Fitting a nanobody to a PRC-barrel protein

How do you grip a greasy patch with charged side chains all around it? That is the problem at this site on a PRC-barrel domain-containing protein from Ilumatobacter, where prolines and aromatic rings lie beside acidic groups and exposed loop backbone. Covering the nonpolar parts is favorable, but any polar group that loses its water needs a new partner.

Target sequence: MSEHLPHSTSYRGHDVVDPTHRLIGTISDVVFDDHGDPQWAVVDLGLLRSSHYLPVASGYMTESGEFVVPFDKKVVKSAPKVERNHVVDATVSRELERHYELT

Starting nanobody: QVQLQESGGGLVQPGGSLRLSCTASESNPRFKGNGWYRQISGKERELVARILILSGSIDYSDSVKGRFTITRDNTKNTVYLQMNSLKRGDTAVYYCNAWIYVSGRFREIWGQGTQVTVSS

Predicted complex (target, then binder):
């Protein structure tokens, strides 16, 4: 049981909601760490030019397929932005970790 | 492990006030959100009030807006619910919860609850 952790396909297409179930956005992609585990979710907020990232460890998937996180849309919208074709390098990861207070 | 302890429940007349407190067992836990929920007898647990700490957003259920106020004292690891203008329909067990960052993951934890009874 513990070896069958969520996979990337468990995230794509699912809505991200705050704890009152208000929509934040939809997961369009997942960024993996060096161990192949999901690290960042790429979230589409309906904005045209920027990818918005949130930490996969930030919440949980409900049975109805909503990904619940303990922050709201304005936190995700104000996160460090990355051009659509950029990778999440160590510098960007540190900025994201600082933004979400993960360290 | 972080544990939540509620206090301040009791018996009060309609129109009265109570202040609930919820204190974390550890100093400086990484809270990301706090909330108060209630369970009215025979009903499912429902949101009363919630704070999301990163944004400062506060939410109230419609049934308590204008009467209840959630606040947080970071220096005491305590969240409060000030309940004014209490009605008999507010009778319930009140639970505090928190979203905390533990072992690389956010998770939701709950207190054991405190009874609030509004009766003449």
């Amino acid at each position: 049981m513990s070896e069958h952790l969520p996979h990337s396909t468990s995230y794509r297409g699912h809505d991200v909601v705050d704890p009152t179930h208000r929509l934040i956005g939809t997961i369009s992609d997942v960024v993996f760490d060096d161990h192949g585990d999901p690290q960042w979710a790429v979230v589409d907020l309906g904005l045209l030019r920027s990818s918005h990232y949130l930490p996969v460890a930030s919440g949980y998937m409900t049975e109805s397929g909503e990904f619940v996180v303990p922050f709201d849309k304005k936190v995700v919208k104000s996160a460090p932005k990355v051009e659509r074709n950029h990778v999440v390098d160590a510098t960007v990861s540190r900025e994201l970790e600082r933004h979400y207070e993960l360290t | 492990q972080v544990q939540l302890q509620e206090s301040g429940g009791g018996l009060v007349q309609p129109g009265g006030s109570l202040r609930l407190s919820c204190t974390a067992s550890e100093s400086n836990p990484r809270f990301k959100g706090n909330g108060w929920y209630r369970q009215i007898s025979g009903k499912e647990r429902e949101l009363v009030a919630r704070i999301l700490i990163l944004s400062g957003s506060i939410d109230y259920s419609d049934s308590v807006k204008g009467r209840f106020t959630i606040t947080r004292d970071n220096t005491k690891n305590t969240v409060y619910l000030q309940m004014n203008s209490l009605k008999r329909g507010d009778t319930a067990v009140y639970y505090c919860n928190a979203w905390i960052y533990v072992s690389g993951r956010f998770r939701e934890i709950w207190g054991q609850g405190t009874q609030v009874t509004v009766s003449s």

All structures and binding effects here are computed rather than measured, and may be mistaken. Numbering is sequential along each chain, with no antibody scheme. Each candidate carries substitutions in the nanobody's binding loops, the CDRs, and is compared with the parent, the best design so far.

1. What does D59→W + E108→I do? In CDR2, D59 rests against target T20 and forms a salt bridge with target R22, while E108 in CDR3 has no steady partner. The modelled interaction gets much weaker, and the nanobody cannot be placed reliably. Trading a charge pair for a bulky ring may be responsible, though the substitutions are not separated.

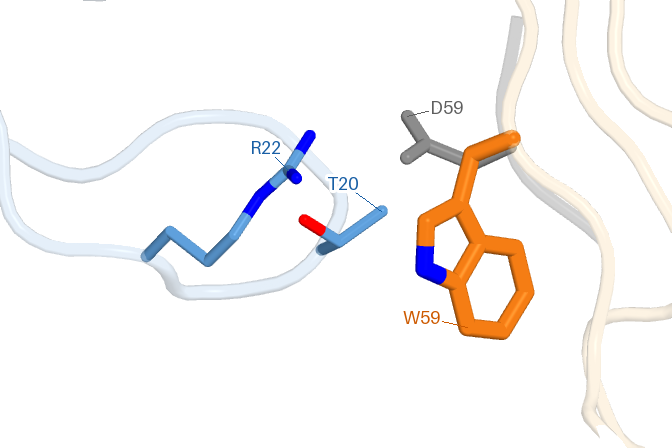
D59→W is laid onto the parent's pose near target T20 and R22, with the old side chain gray, the new one orange and target residues blue. Dashes in these pictures mark polar contacts in a single prediction; the discussion ignores those that don't recur across predictions.

2. How does K32→Y fare? K32 in CDR1 touches target P70 and holds target E101 through a salt bridge and a hydrogen bond to its backbone. The predicted effect is strongly positive, and this candidate becomes the parent. Y32 lies against target P70 and F71 and hydrogen-bonds to the backbone of target Y100 and E101. Tyrosine probably repays the lost salt bridge by covering nonpolar surface while also satisfying polar backbone.

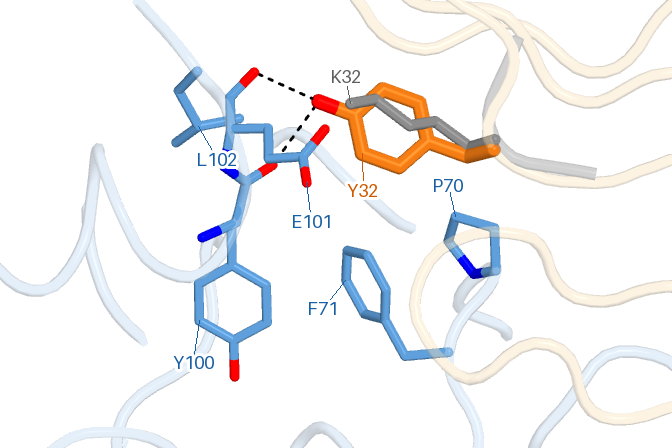
K32→Y is shown with target P70, F71, Y100 and E101.

3. What about R30→Q + L52→F + D59→G? R30 in CDR1 bonds to the backbone of target E101, L52 in CDR2 touches target P19, P70, F71 and D72, and D59 pairs with target R22. The prediction is essentially level, so the parent stays. Q30 hydrogen-bonds to target E101, F52 trades target P70 for D18, and G59 has no lasting contact. Gains and losses may cancel.

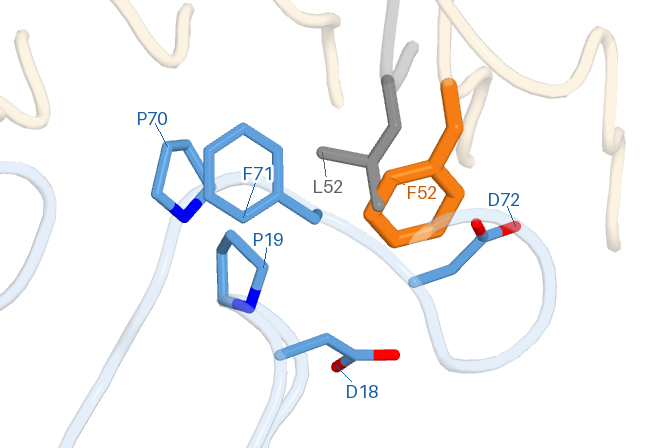
L52→F is shown with target D18, P19, P70, F71 and D72.

4. What follows from Y32→N + S55→T? Y32 spans target P70, F71 and nearby backbone, and S55 in CDR2 hydrogen-bonds to target D72. The candidate comes out far behind in the prediction, with no dependable binding geometry. Asparagine cannot cover as much surface as a ring, but the threonine could also be at fault.

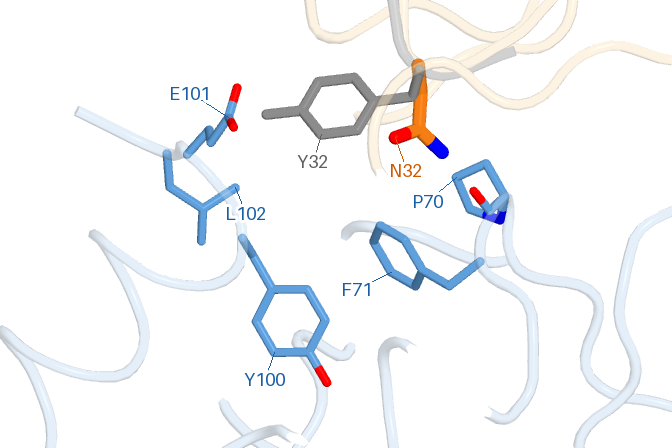
Y32→N is laid onto the parent's pose near target P70, F71, Y100 and E101.

5. Where does S55→A + S57→K + F106→W lead? S55 bonds to target D72, which binder S57 only grazes, and F106 in CDR3 sits against target A57, S58, P70, F71 and L102. The predicted effect is strongly negative. No trustworthy complex emerges, so the cause is uncertain: alanine removes a bonding hydroxyl, and either larger side chain might crowd the interface.

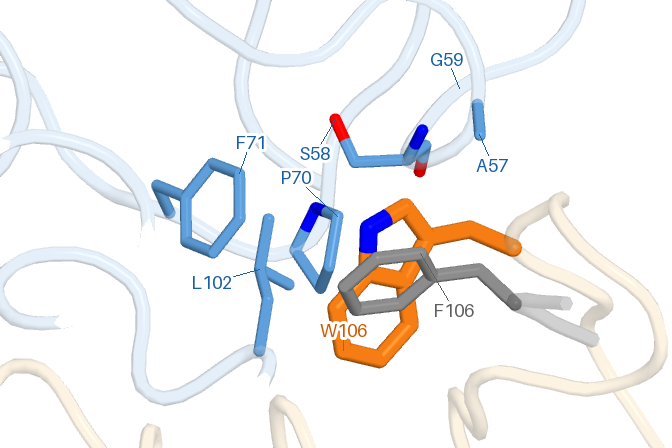
F106→W is laid onto the parent's pose near target A57, S58, P70, F71 and L102.

6. What does R30→G do alone? R30 lies along target E101 and bonds to its backbone. The modelled interaction gets weaker. G30 keeps no steady hold on the target, although binder Y32 now leans on E101. The lost contact is a likely cause, and glycine may also loosen CDR1.

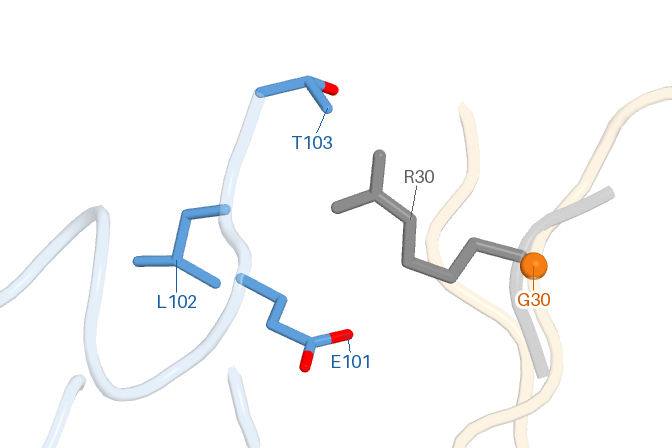
R30→G is shown with target E101, L102 and T103.

7. How does Y32→V + W99→T compare? Y32 covers target P70 and F71 and bonds to backbone, while W99 in CDR3 spreads across target Y60, V68, V69 and P70. In the prediction, the pair falls far behind. V32 still touches target P70 and F71 but loses the hydrogen bonds, and T99 reaches only P70. These short side chains probably leave too much uncovered, though their shares of the loss are unknown.

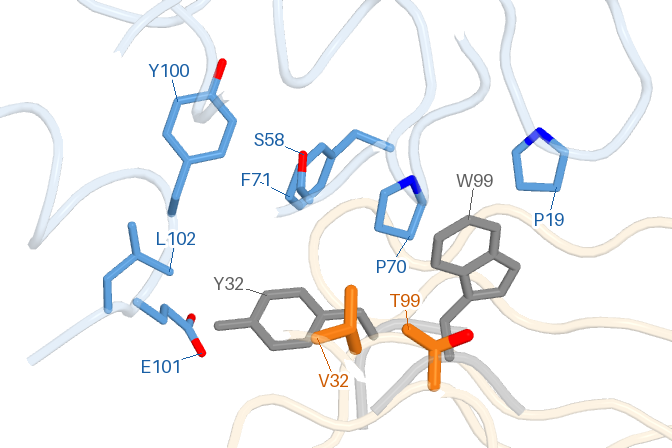
Y32→V + W99→T is shown with target P70, F71, Y100 and E101.

8. What happens with L54→N + D59→E + F106→Y? L54 in CDR2 nestles among target F71, V75, Y100 and E101. D59 pairs with target R22, and F106 covers the patch around target S58 and P70. The modelled interaction gets much weaker, and the binding arrangement is uncertain. Putting polar groups into largely nonpolar contacts is a plausible cost, as is lengthening the acid.

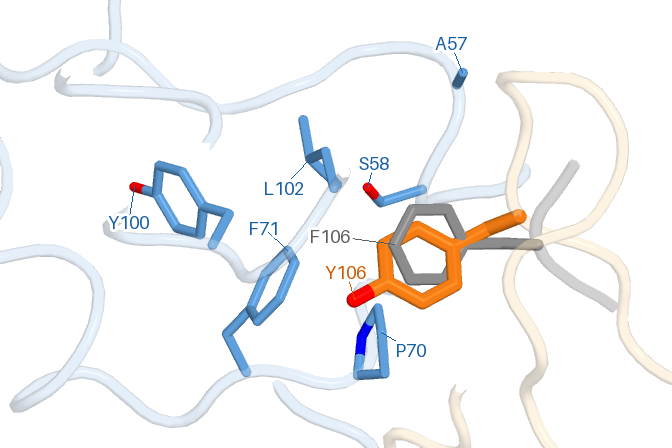
F106→Y is shown with target A57, S58, P70, F71 and L102.

9. What comes of G33→V + Y101→R? G33 in CDR1 has no regular partner, and Y101 in CDR3 touches target L102. This candidate comes out ahead in the prediction and becomes the parent. V33 reaches target P70, while R101 keeps the contact with target L102 and adds a bond to its backbone. Binder R50 and D59 also gain hydrogen bonds to target T20, as does binder S57 to target D72. Either substitution could supply the benefit.

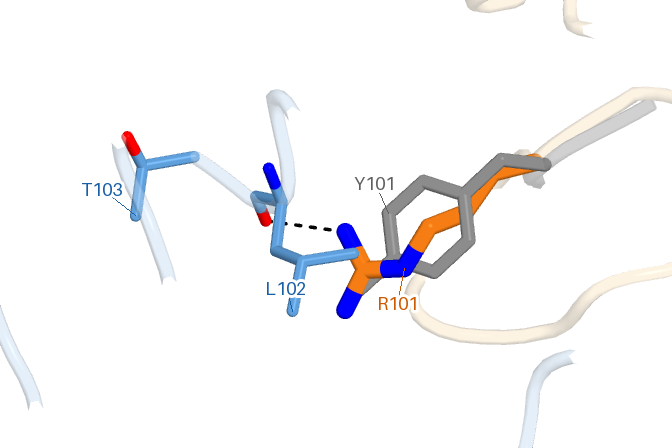
Y101→R is shown with target L102 and T103.

10. And Y32→W + L54→M + F106→I? Y32 joins target P70 and F71 to nearby backbone, L54 sits by target F71 and V75, and F106 touches target A57, S58, P70 and L102. The predicted effect is negative. M54 keeps leucine's partners, but W32 retains only target P70, and I106 only target S58 and P70. That pattern suggests the cost lies in replacing the tyrosine and phenylalanine, without proving it.

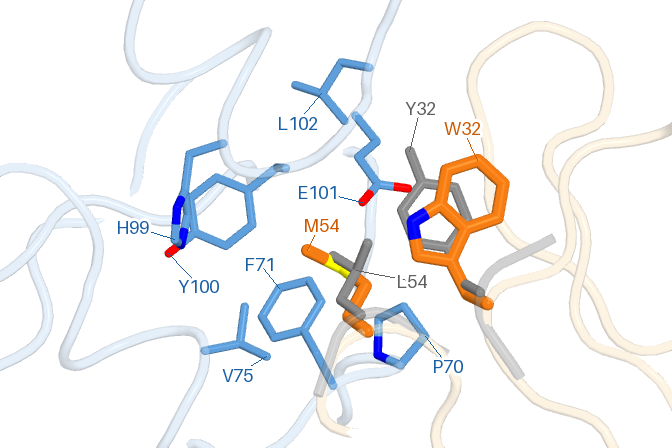
L54→M and Y32→W are shown with target P70, F71, V75, Y100 and E101.

11. What is the effect of R30→K + E108→I? In this parent R30 forms a salt bridge with target E101, and E108 has no steady contact. The modelled interaction gets far weaker. The nanobody shifts, neither new side chain settles on the target, and binder D59 loses its bond to target T20. Keeping a positive charge evidently does not guarantee keeping its salt bridge.

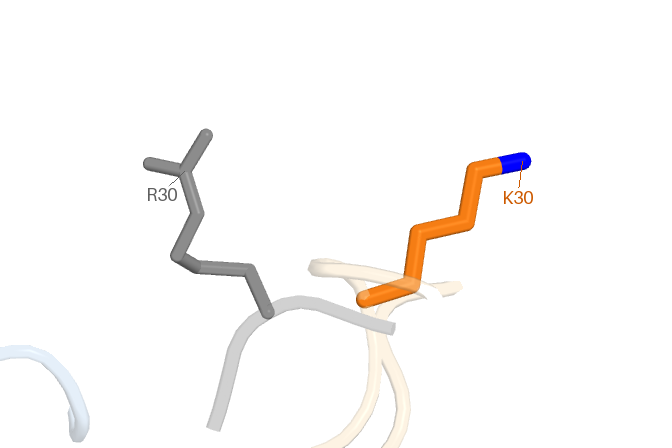
R30→K is shown with the parent laid onto the new pose and no target residue close enough to draw.

12. How does L54→F play out? L54 is surrounded by target F71, V75, Y100 and E101. The candidate lands far behind in the prediction and has no reliable placement. Both side chains are hydrophobic, so shape is the likely issue: a rigid ring may not fit where leucine does.

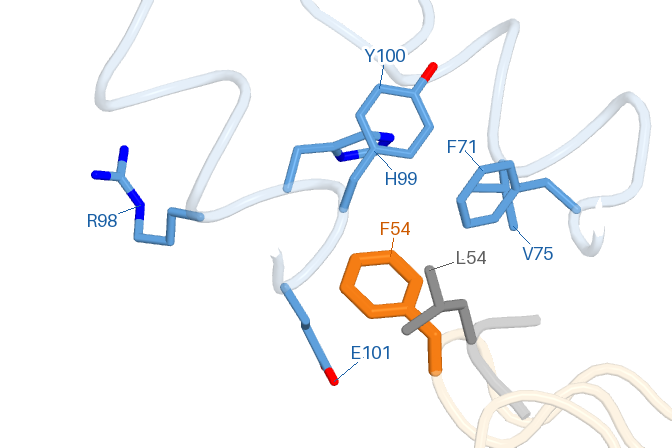
L54→F is shown with target F71, V75, Y100 and E101.

13. What does S55→T do by itself? S55 hydrogen-bonds to target D72. The predicted effect is large and negative. T55 keeps that bond, but binder L54 loses touch with target Y100, and binder R30 no longer lies against target E101. The extra methyl may nudge the loops, though the contacts hardly explain so large a loss. It may also have contributed in candidate 4.

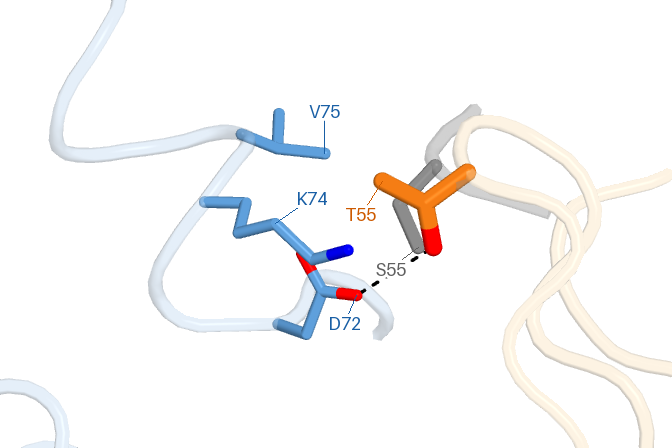
S55→T is shown with target D72, K74 and V75.

14. Where does R30→Y + V33→I land? R30 pairs with target E101, and V33 touches target P70. The modelled interaction gets much weaker. Y30 still meets target E101 but cannot form a salt bridge. I33 adds contact with target P19, while binder R50 and D59 lose their bonds to target T20. Lost charge, added bulk or both may be responsible.

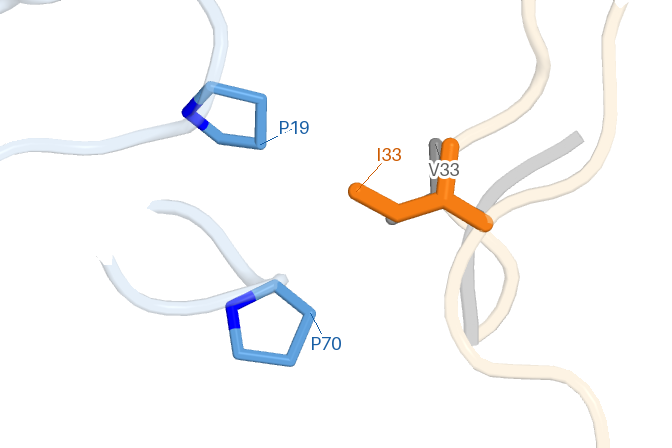
V33→I is shown with target P19 and P70.

15. What about V33→N? V33 rests on target P70. This candidate comes out behind in the prediction. N33 only brushes target P19, and the bonds to target T20 disappear again as binder R50 turns to the backbone of target P19. A polar amide is probably a poorer match than valine for proline's hydrocarbon ring.

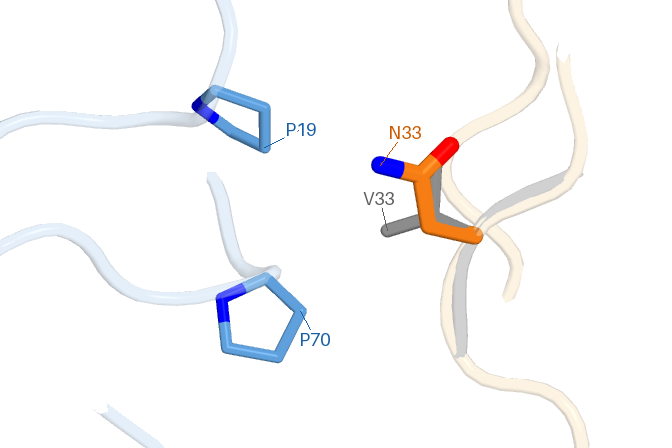
V33→N is shown with target P19 and P70.

16. How does L52→V + F106→Y fare? L52 touches target P19 and D72, and F106 meets target A57, S58, P70 and L102. The predicted effect is strongly negative. V52 exchanges target P19 for F71, Y106 loses target L102, and binder D59 loses its bond to target T20. Y106 also appeared in candidate 8, which makes it a suspect, but neither case isolates it.

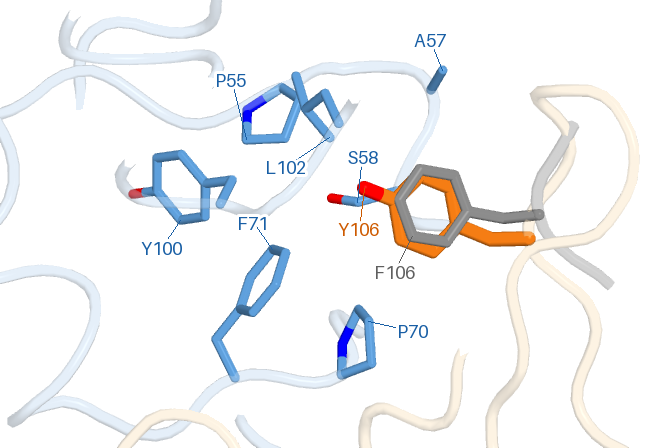
F106→Y is shown with target A57, S58, P70 and L102.

17. What does R30→K + N34→M + E108→I do? R30 pairs with target E101, while neither N34 in CDR1 nor E108 has a steady target partner. The modelled interaction gets stronger, and all three substitutions are kept. K30 holds the salt bridge, I108 reaches target Y60, and binder W99 gains target P19, although binder F106 loses target P70. Only N34→M separates this from candidate 11, so it makes the difference in this combination. M34 has no steady target contact to explain that, but it may support the loops from within.

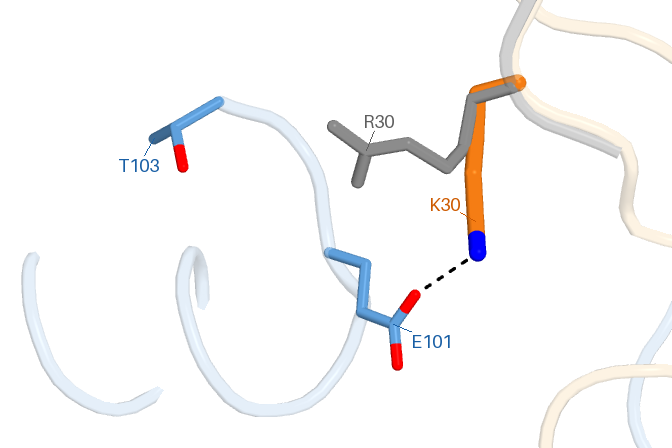
R30→K is shown with target E101 and T103.

Candidate 17 is the best design overall and comes out far ahead of the start in the prediction, with a confidently modelled interface. It carries R30→K + K32→Y + G33→V + N34→M + Y101→R + E108→I.

Final nanobody: QVQLQESGGGLVQPGGSLRLSCTASESNPKFYVMGWYRQISGKERELVARILILSGSIDYSDSVKGRFTITRDNTKNTVYLQMNSLKRGDTAVYYCNAWIRVSGRFRIIWGQGTQVTVSS

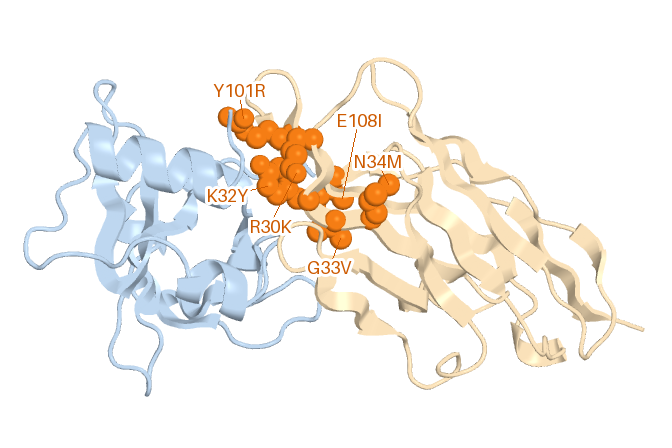
The final complex is shown with the target pale blue, the binder pale orange and the side chains that differ from the start as orange spheres.

What does this target want from a binder? The predictions favor close-fitting nonpolar cover around target P70 and F71, with polar partners at the edges. The clearest gain is tyrosine at binder position 32, which offers both kinds of chemistry. Valine is favored over asparagine at binder position 33, and leucine over phenylalanine at 54. Binder L52, W99 and F106 complete the cover, though they were only changed alongside other residues.

At the rim, the favored design pairs a positive side chain at binder position 30 with target E101, and binder S55 and S57 with target D72. Binder R50 and D59 bond to target T20, with D59 also meeting target R22, and binder R101 bonds to the backbone of target L102. The binder's K30 and I108 pair is favored only in the company of M34.

The predictions argue against extra bulk at binder positions 54 and 55, glycine at 30, and combinations that strip the rings from 32, 99 or 106. Even a substitution as modest as serine to threonine can carry a large predicted cost here.